Q: The target is a DUF4111 domain-containing protein from Streptomyces, possibly just one domain of it: MPAEDVARAVVAGVPGLLGELAEDTRNVLLTLARAWVTLDTGAVVPKGAAAGWALGRLPGEHRPALAHAREVYLGEAEENWGRVGPGRVADCAAYLAGRVRELAPGSG

The starting binder is an antibody Fv with a heavy and a light chain: VH: EVKLLESGPGLVAPSESLSITCTISGFPVEEYPVSWIRQPPGKGLEWLGVIYKMDIKAFNSLFKSRLSITRDNSKSQVFLEMDSLQTDDTAMYYCAKGDSTTIIDYWGQGTSVTVSS VL: EIVMTQSPKFMSTSIGDRVNITCKATQNVDKSVTWYQQKPGQSPQALIFLASNRFTGVPARFTGSGSGTDFTLTINNVKSEDLADYFCLQDYTYPFTFGSGTKLEIK

Here is the predicted structure of the unmutated complex.
């Protein structure tokens, strides 16, 4: 499977994924993190590892939302997006989507 | 100076669609959330939905099937569209800015919409 | 959906009085409550965010308190310009919901 075709498919899925953010927050954030690591490194990794990789690269203001998604995914926390804040969740998703879009084929 | 100004049709016939434009100055429209809120006559305020950066959106489930929120960054405008209007959609409609933490801090002046035959 | 029950619906008060307006949420909203003032014929203006923090330019006689489900806006030393509708908003979870409002009249 050509890497460019995989990258194009990943980027094409981002708008639909963002449309699900309010209803499926944990999965949307983890999927965006996995898309980022895939496009950046060429490696496909489990969602927990992808979140860990992305957390090491996020600005501090975006870490709480992704950290919560990872902790819930790993069974380490009870899911509570109100405590993170809907606006912070949206800002984190926008940042992650921006990283994925910058790595799209043909982007400068 | 932050400014939001709603512009709408005023009068709409039942079963028709509503389109309201929020024209914005004093902040980059692509960087801050914009919510839509309405107030029917003699009733409380109802939050309709929000558009965030990167066109991330959330809607009040009561209206989700009938609502569309979009943005034109080059014109500094946000748009509300609502389908299948009925008389109980008569209200004052506001757009409102959220700050960087998404707390609503500035409201437009509102535009009145009456749904009547 | 989280219902914000606001009381009283009406309050008539005198200049110099102290006024308390309450919002009670049906579920925990932590401190994610904002208070607004809407003077007659005007759009809403923000007073208090995160339950207890004044927006810039809001007089110190407006204070907010509470956490969880019970929230209070206090107006100390009421002035004639405080004639307005007051309401709370929770933004803890979607849909965001407003209190039903309190109309404050000045004698």

Where does it sit on the target?

A: On a mostly helical surface. One stretch supplies L18, L21, A22 and E23. Another runs from N80, in a loop, through G82, R83, P86, G87, R88, A90, D91, A93, A94, A97, G98 and R101. Small and nonpolar residues make up much of the site, with charges scattered among them.

All structures and binding outcomes here are computed, not measured. Numbering is sequential along each chain, and each round is compared with the template, the best design so far.

Q: Would heavy K53F strengthen the binder's grip on the target?

A: No, the predicted grip is far weaker. Heavy K53, in CDR-H2, forms a salt bridge with the target's D91, and with phenylalanine there the binder has no reliable placement. An uncharged ring cannot pair with a carboxylate, so the lost bridge is a likely cause.

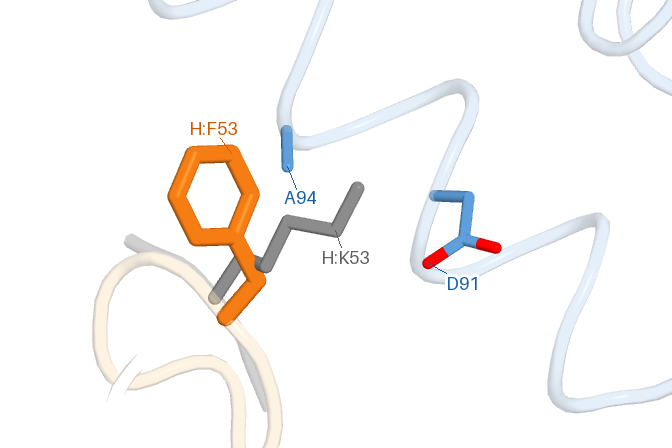
Heavy K53F beside the target's D91 and A94, with the old side chain gray, the new one orange and target residues blue. In every panel, a dashed line is a polar contact in that particular model; the discussion ignores those that don't recur across predictions.

Q: Is heavy M54V affinity-enhancing, affinity-reducing or neutral?

A: Strongly affinity-reducing, by prediction. Heavy M54, also in CDR-H2, lies along the target's A94, A97 and R101. The valine variant yields no trustworthy complex. Valine is hydrophobic too, but short and branched, and probably cannot span successive helical turns as methionine does.

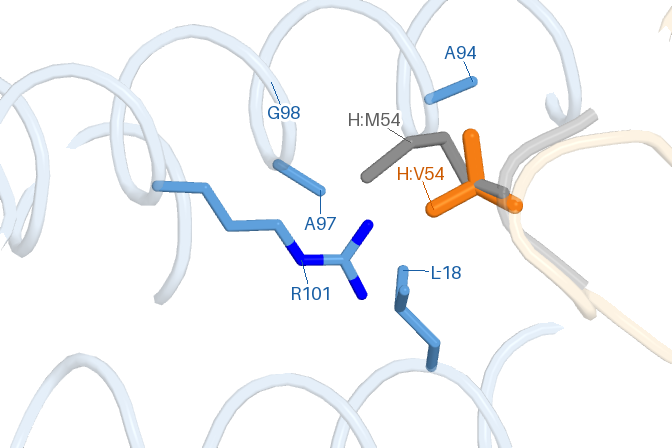
Heavy M54V with the target's L18, A94, A97, G98 and R101.

Q: Does light Y94M bind more or less avidly than the template?

A: Much less avidly, as modelled. Light Y94, in CDR-L3, rests against the target's A22 and P86, linking both stretches of the site. Methionine leaves the docking uncertain. Aromatic rings pack well against proline, and a flexible chain may be a poor substitute for that flat face.

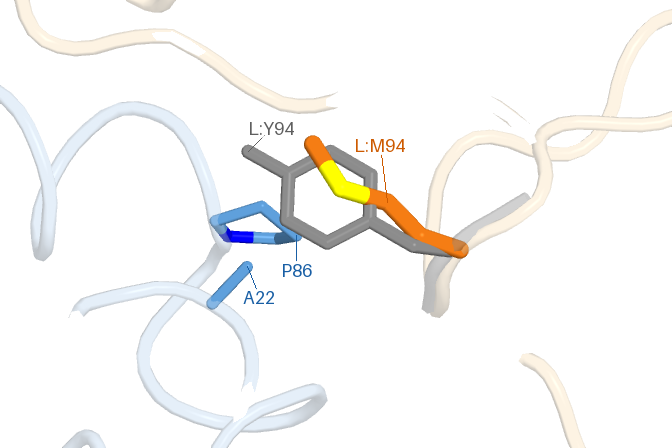
Light Y94M, overlaid on the earlier design's pose, with the target's A22 and P86.

Q: Would heavy Y52N tighten the hold?

A: No, it is predicted to loosen it greatly. Heavy Y52, in CDR-H2, covers the target's A90, and the asparagine variant finds no dependable position. An alanine offers only a methyl group, which a small polar amide is presumably ill suited to bury.

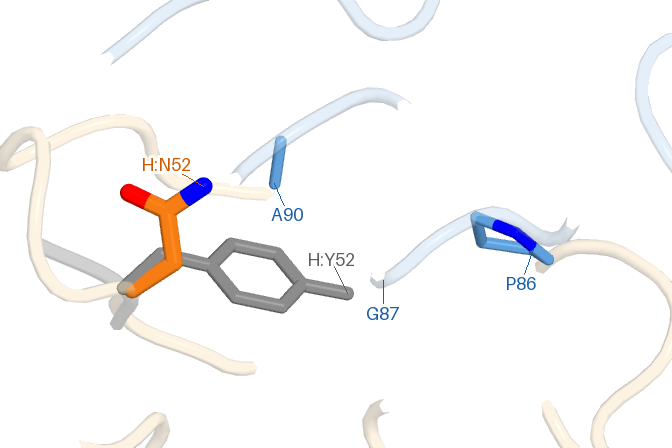
Heavy Y52N, overlaid on the earlier design's pose, with the target's P86, G87 and A90.

Q: How would you classify heavy Y52G?

A: As sharply reducing the computed affinity. Glycine removes the side chain that meets the target's A90, and no convincing binding mode remains. It may both leave a gap and make the loop more flexible.

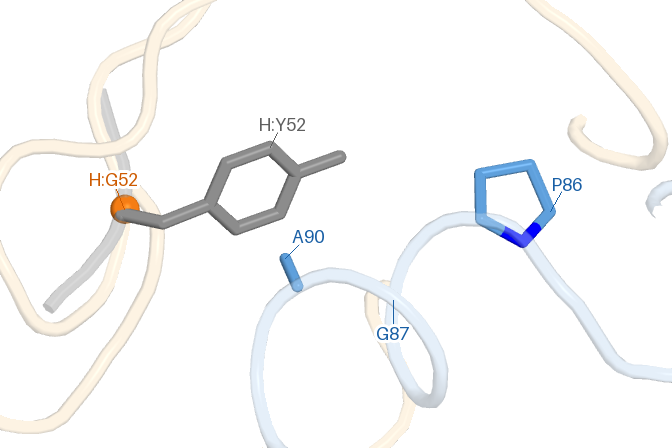
Heavy Y52G, overlaid on the earlier design's pose, with the target's P86, G87 and A90.

Q: And heavy Y52M, more avid or less?

A: Far less avid in the prediction. Methionine is sizeable and nonpolar, yet trading the ring on the target's A90 for it again leaves the complex ill defined. Hydrophobicity alone seems insufficient here.

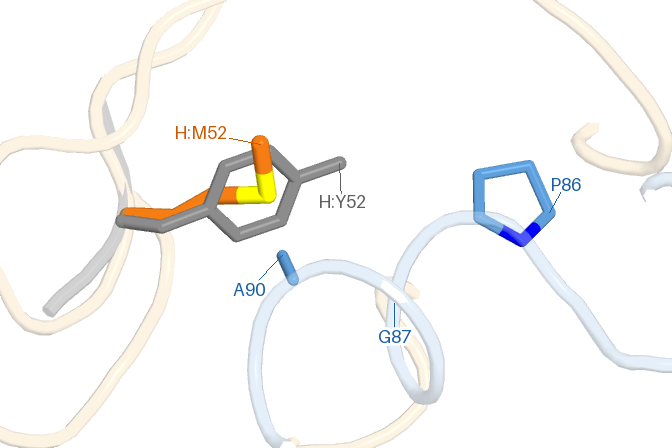
Heavy Y52M, overlaid on the earlier design's pose, with the target's P86, G87 and A90.

Q: Would light Y94D improve the grip?

A: No, the modelled grip weakens severely. A short, charged side chain replaces the ring against the target's A22 and P86, and the binder cannot be placed with confidence. Neither target side chain can compensate a carboxylate, which may compound the loss of the ring.

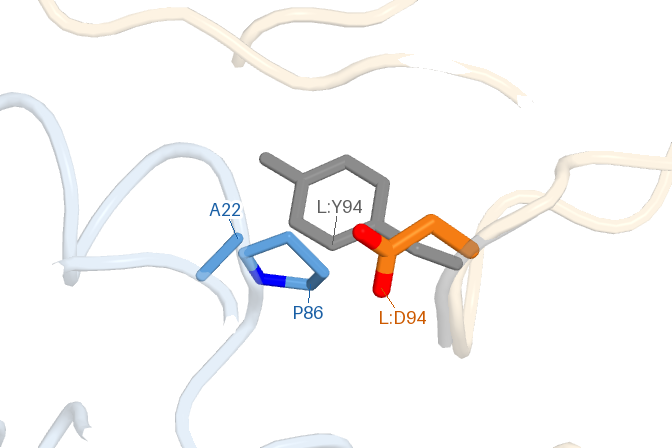
Light Y94D, overlaid on the earlier design's pose, with the target's A22 and P86.

Q: Which class does heavy Y52V fall into?

A: Affinity-reducing, by a wide predicted margin. Valine gives no settled pose either. With asparagine, glycine and methionine faring likewise, the inference is that the surface around the target's A90 suits tyrosine's broad, rigid shape. The starting design remains the template.

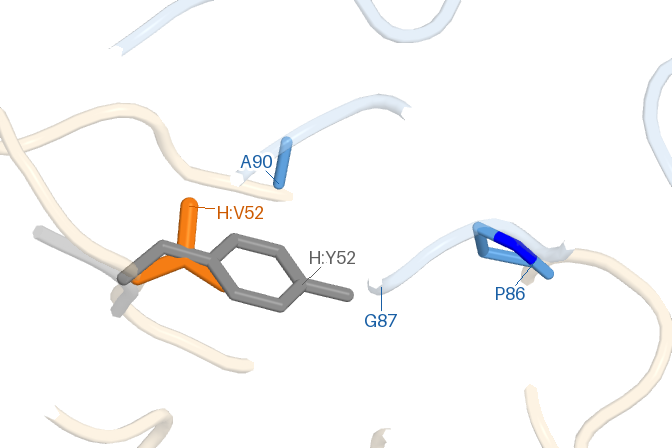
Heavy Y52V, overlaid on the earlier design's pose, with the target's P86, G87 and A90.

Q: Is light F55Y a more or less avid binder than the template?

A: More avid, according to the prediction. This CDR-L2 position makes no lasting contact with the target, with or without the added hydroxyl. Elsewhere, heavy K53 gains packing against the target's A94, while heavy T102 loses its contact with G87. The effect appears indirect, and these contacts do not clearly explain it. Light F55Y joins the template.

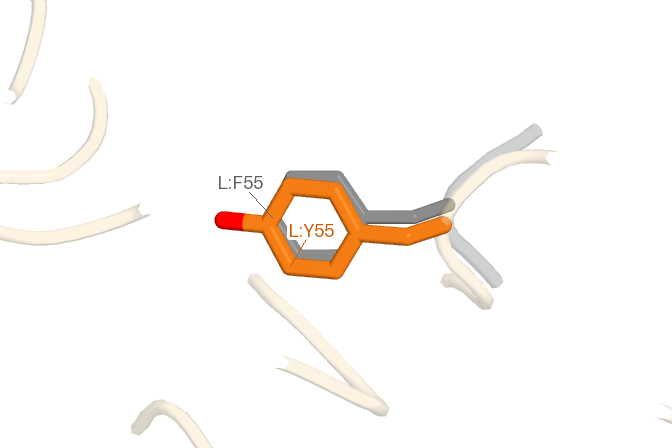
Light F55Y, with no target residue near enough to be drawn.

Q: Would light Y92L strengthen binding?

A: No, predicted binding is much weaker. In the template, light Y92 of CDR-L3 hydrogen-bonds to the target's N80 and lies against G82 and R83. Leucine removes both ring and hydroxyl, and the binder's position becomes uncertain. A branched side chain may fit poorly over the backbone exposed at a glycine.

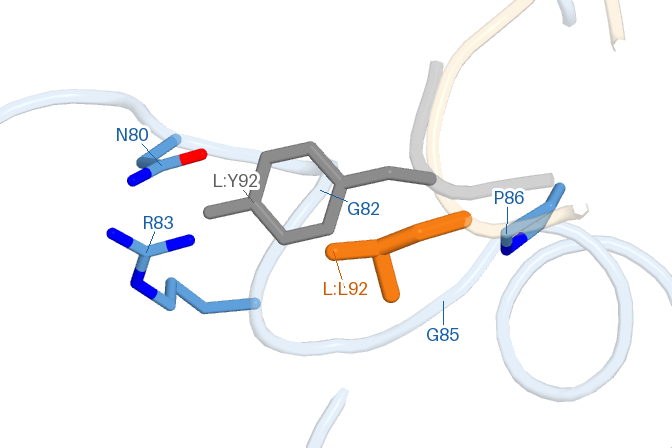
Light Y92L with the target's N80, G82, R83, G85 and P86.

Q: Does heavy S100V enhance affinity, reduce it or leave it alone?

A: It greatly reduces the expected affinity. Heavy S100, in CDR-H3, only grazes the target's G87, R88 and D91. Valine presses more fully against G87 and R88, but the binder shifts on the target. Perhaps the extra bulk displaces it, or a nonpolar group sits badly so near D91. Added local contact need not improve the whole interface.

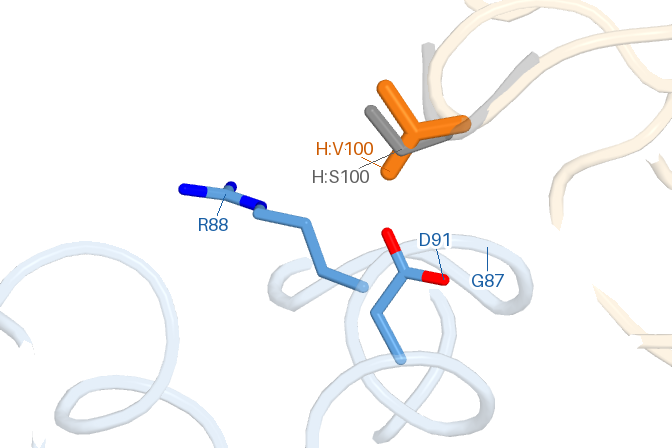
Heavy S100V with the target's G87, R88 and D91.

Q: How avidly does light D91T bind compared with the template?

A: Far more avidly, by prediction. This CDR-L3 residue just brushes the target's P86, whether it is aspartate or threonine. The gains come at heavy S100, which now nestles against the target's G87 and hydrogen-bonds to the target's D91. Removing a charge from light CDR-L3 may let the neighboring CDR-H3 settle more favorably. The template now carries light F55Y+D91T.

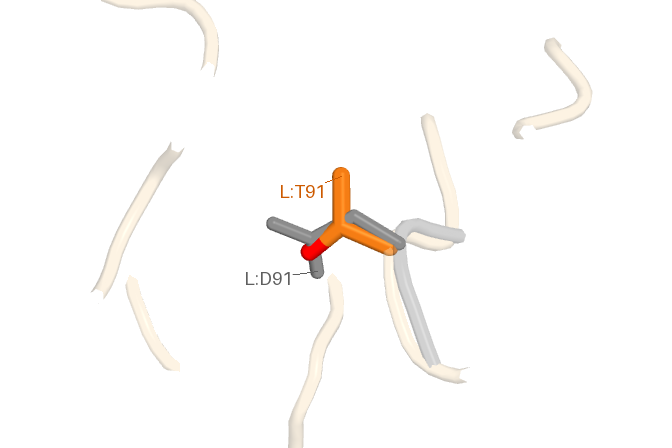
Light D91T, with no target residue near enough to be drawn.

Q: On this template, would light Y94D strengthen the grip?

A: No, the computed grip is far weaker. Where tyrosine meets the target's A22 and P86, aspartate only skims A22. Light Y92 also loses its packing against the target's R83, suggesting that the disturbance spreads along the loop.

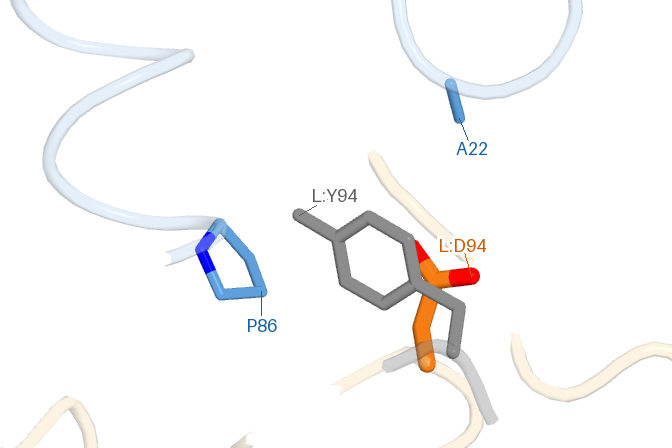
Light Y94D with the target's A22 and P86.

Q: How does light Y94S classify?

A: As strongly affinity-reducing in the prediction. Serine keeps no consistent contact with the target, giving up both A22 and P86. Since it is uncharged, aspartate's charge is unlikely to be the whole problem at this position. What methionine, aspartate and serine all lack is the aromatic ring.

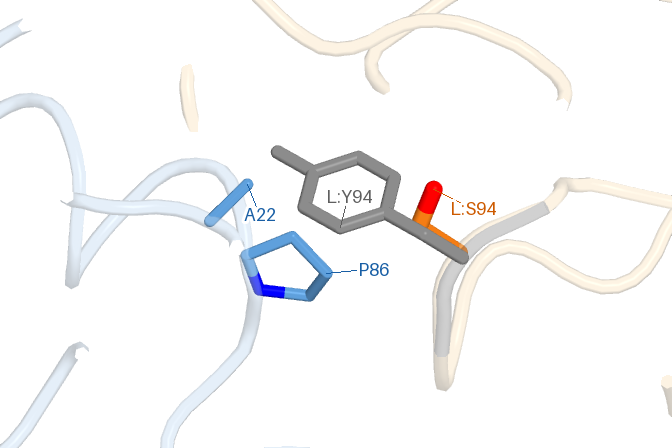
Light Y94S with the target's A22 and P86.

Q: Does light Y92F bind more or less avidly?

A: About equally avidly, as modelled. Phenylalanine stays against the target's G82 but loses the hydrogen bond to N80 and the packing against R83. Set beside leucine, this suggests that the ring matters more than the hydroxyl. The template keeps its tyrosine.

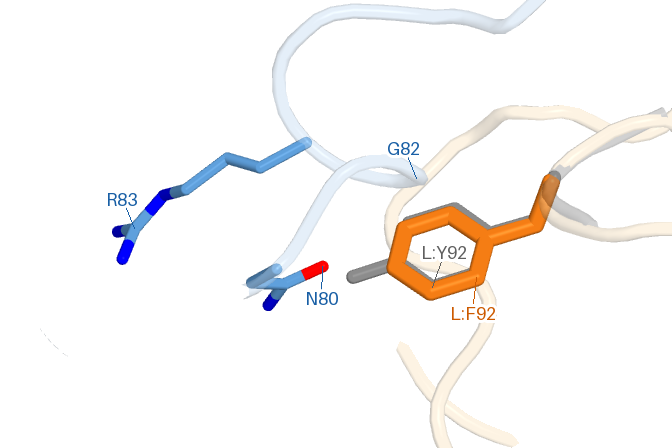
Light Y92F with the target's N80, G82 and R83.

Q: Which design is best overall?

A: Light F55Y+D91T, which is predicted to bind far better than the start and has a confidently modelled interface: VH: EVKLLESGPGLVAPSESLSITCTISGFPVEEYPVSWIRQPPGKGLEWLGVIYKMDIKAFNSLFKSRLSITRDNSKSQVFLEMDSLQTDDTAMYYCAKGDSTTIIDYWGQGTSVTVSS VL: EIVMTQSPKFMSTSIGDRVNITCKATQNVDKSVTWYQQKPGQSPQALIFLASNRYTGVPARFTGSGSGTDFTLTINNVKSEDLADYFCLQTYTYPFTFGSGTKLEIK

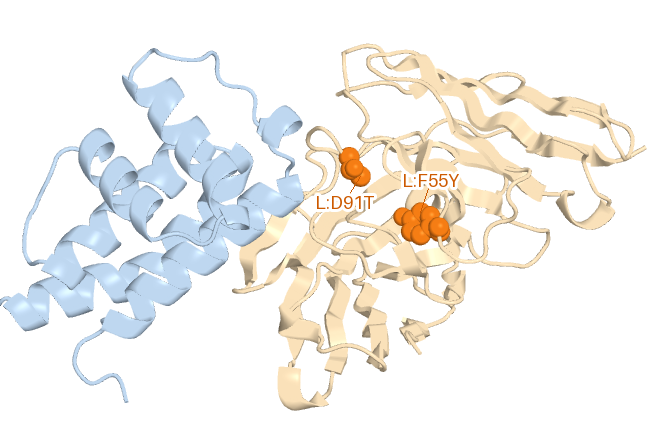
The whole final complex, with the target pale blue, the binder pale orange and side chains that differ from the start as orange spheres.

Q: What does this target want from a binder?

A: The predictions favor aromatic rings over its small residues: heavy Y52 on G87 and A90, light Y94 on A22 and P86, and tyrosine or phenylalanine at light 92 on G82. They favor a long nonpolar side chain at heavy 54, reaching A94, A97 and R101. Around the target's D91, they favor the positive charge of heavy K53 and the small hydrogen-bonding side chain of heavy S100.

Other contacts look supportive but are untested by mutation. Heavy I56 fills the patch formed by the target's L18, L21, A90, A93 and A94, and light F96 meets P86. Heavy K64, in the framework, forms a salt bridge with the target's E23, as light D30 does with R83.

The predictions argue against nonaromatic replacements for those three tyrosines, phenylalanine at heavy 53, and valine at heavy 54 or 100. They favor keeping the direct contacts and tuning positions that hardly touch the target, with tyrosine at light 55 and threonine at light 91.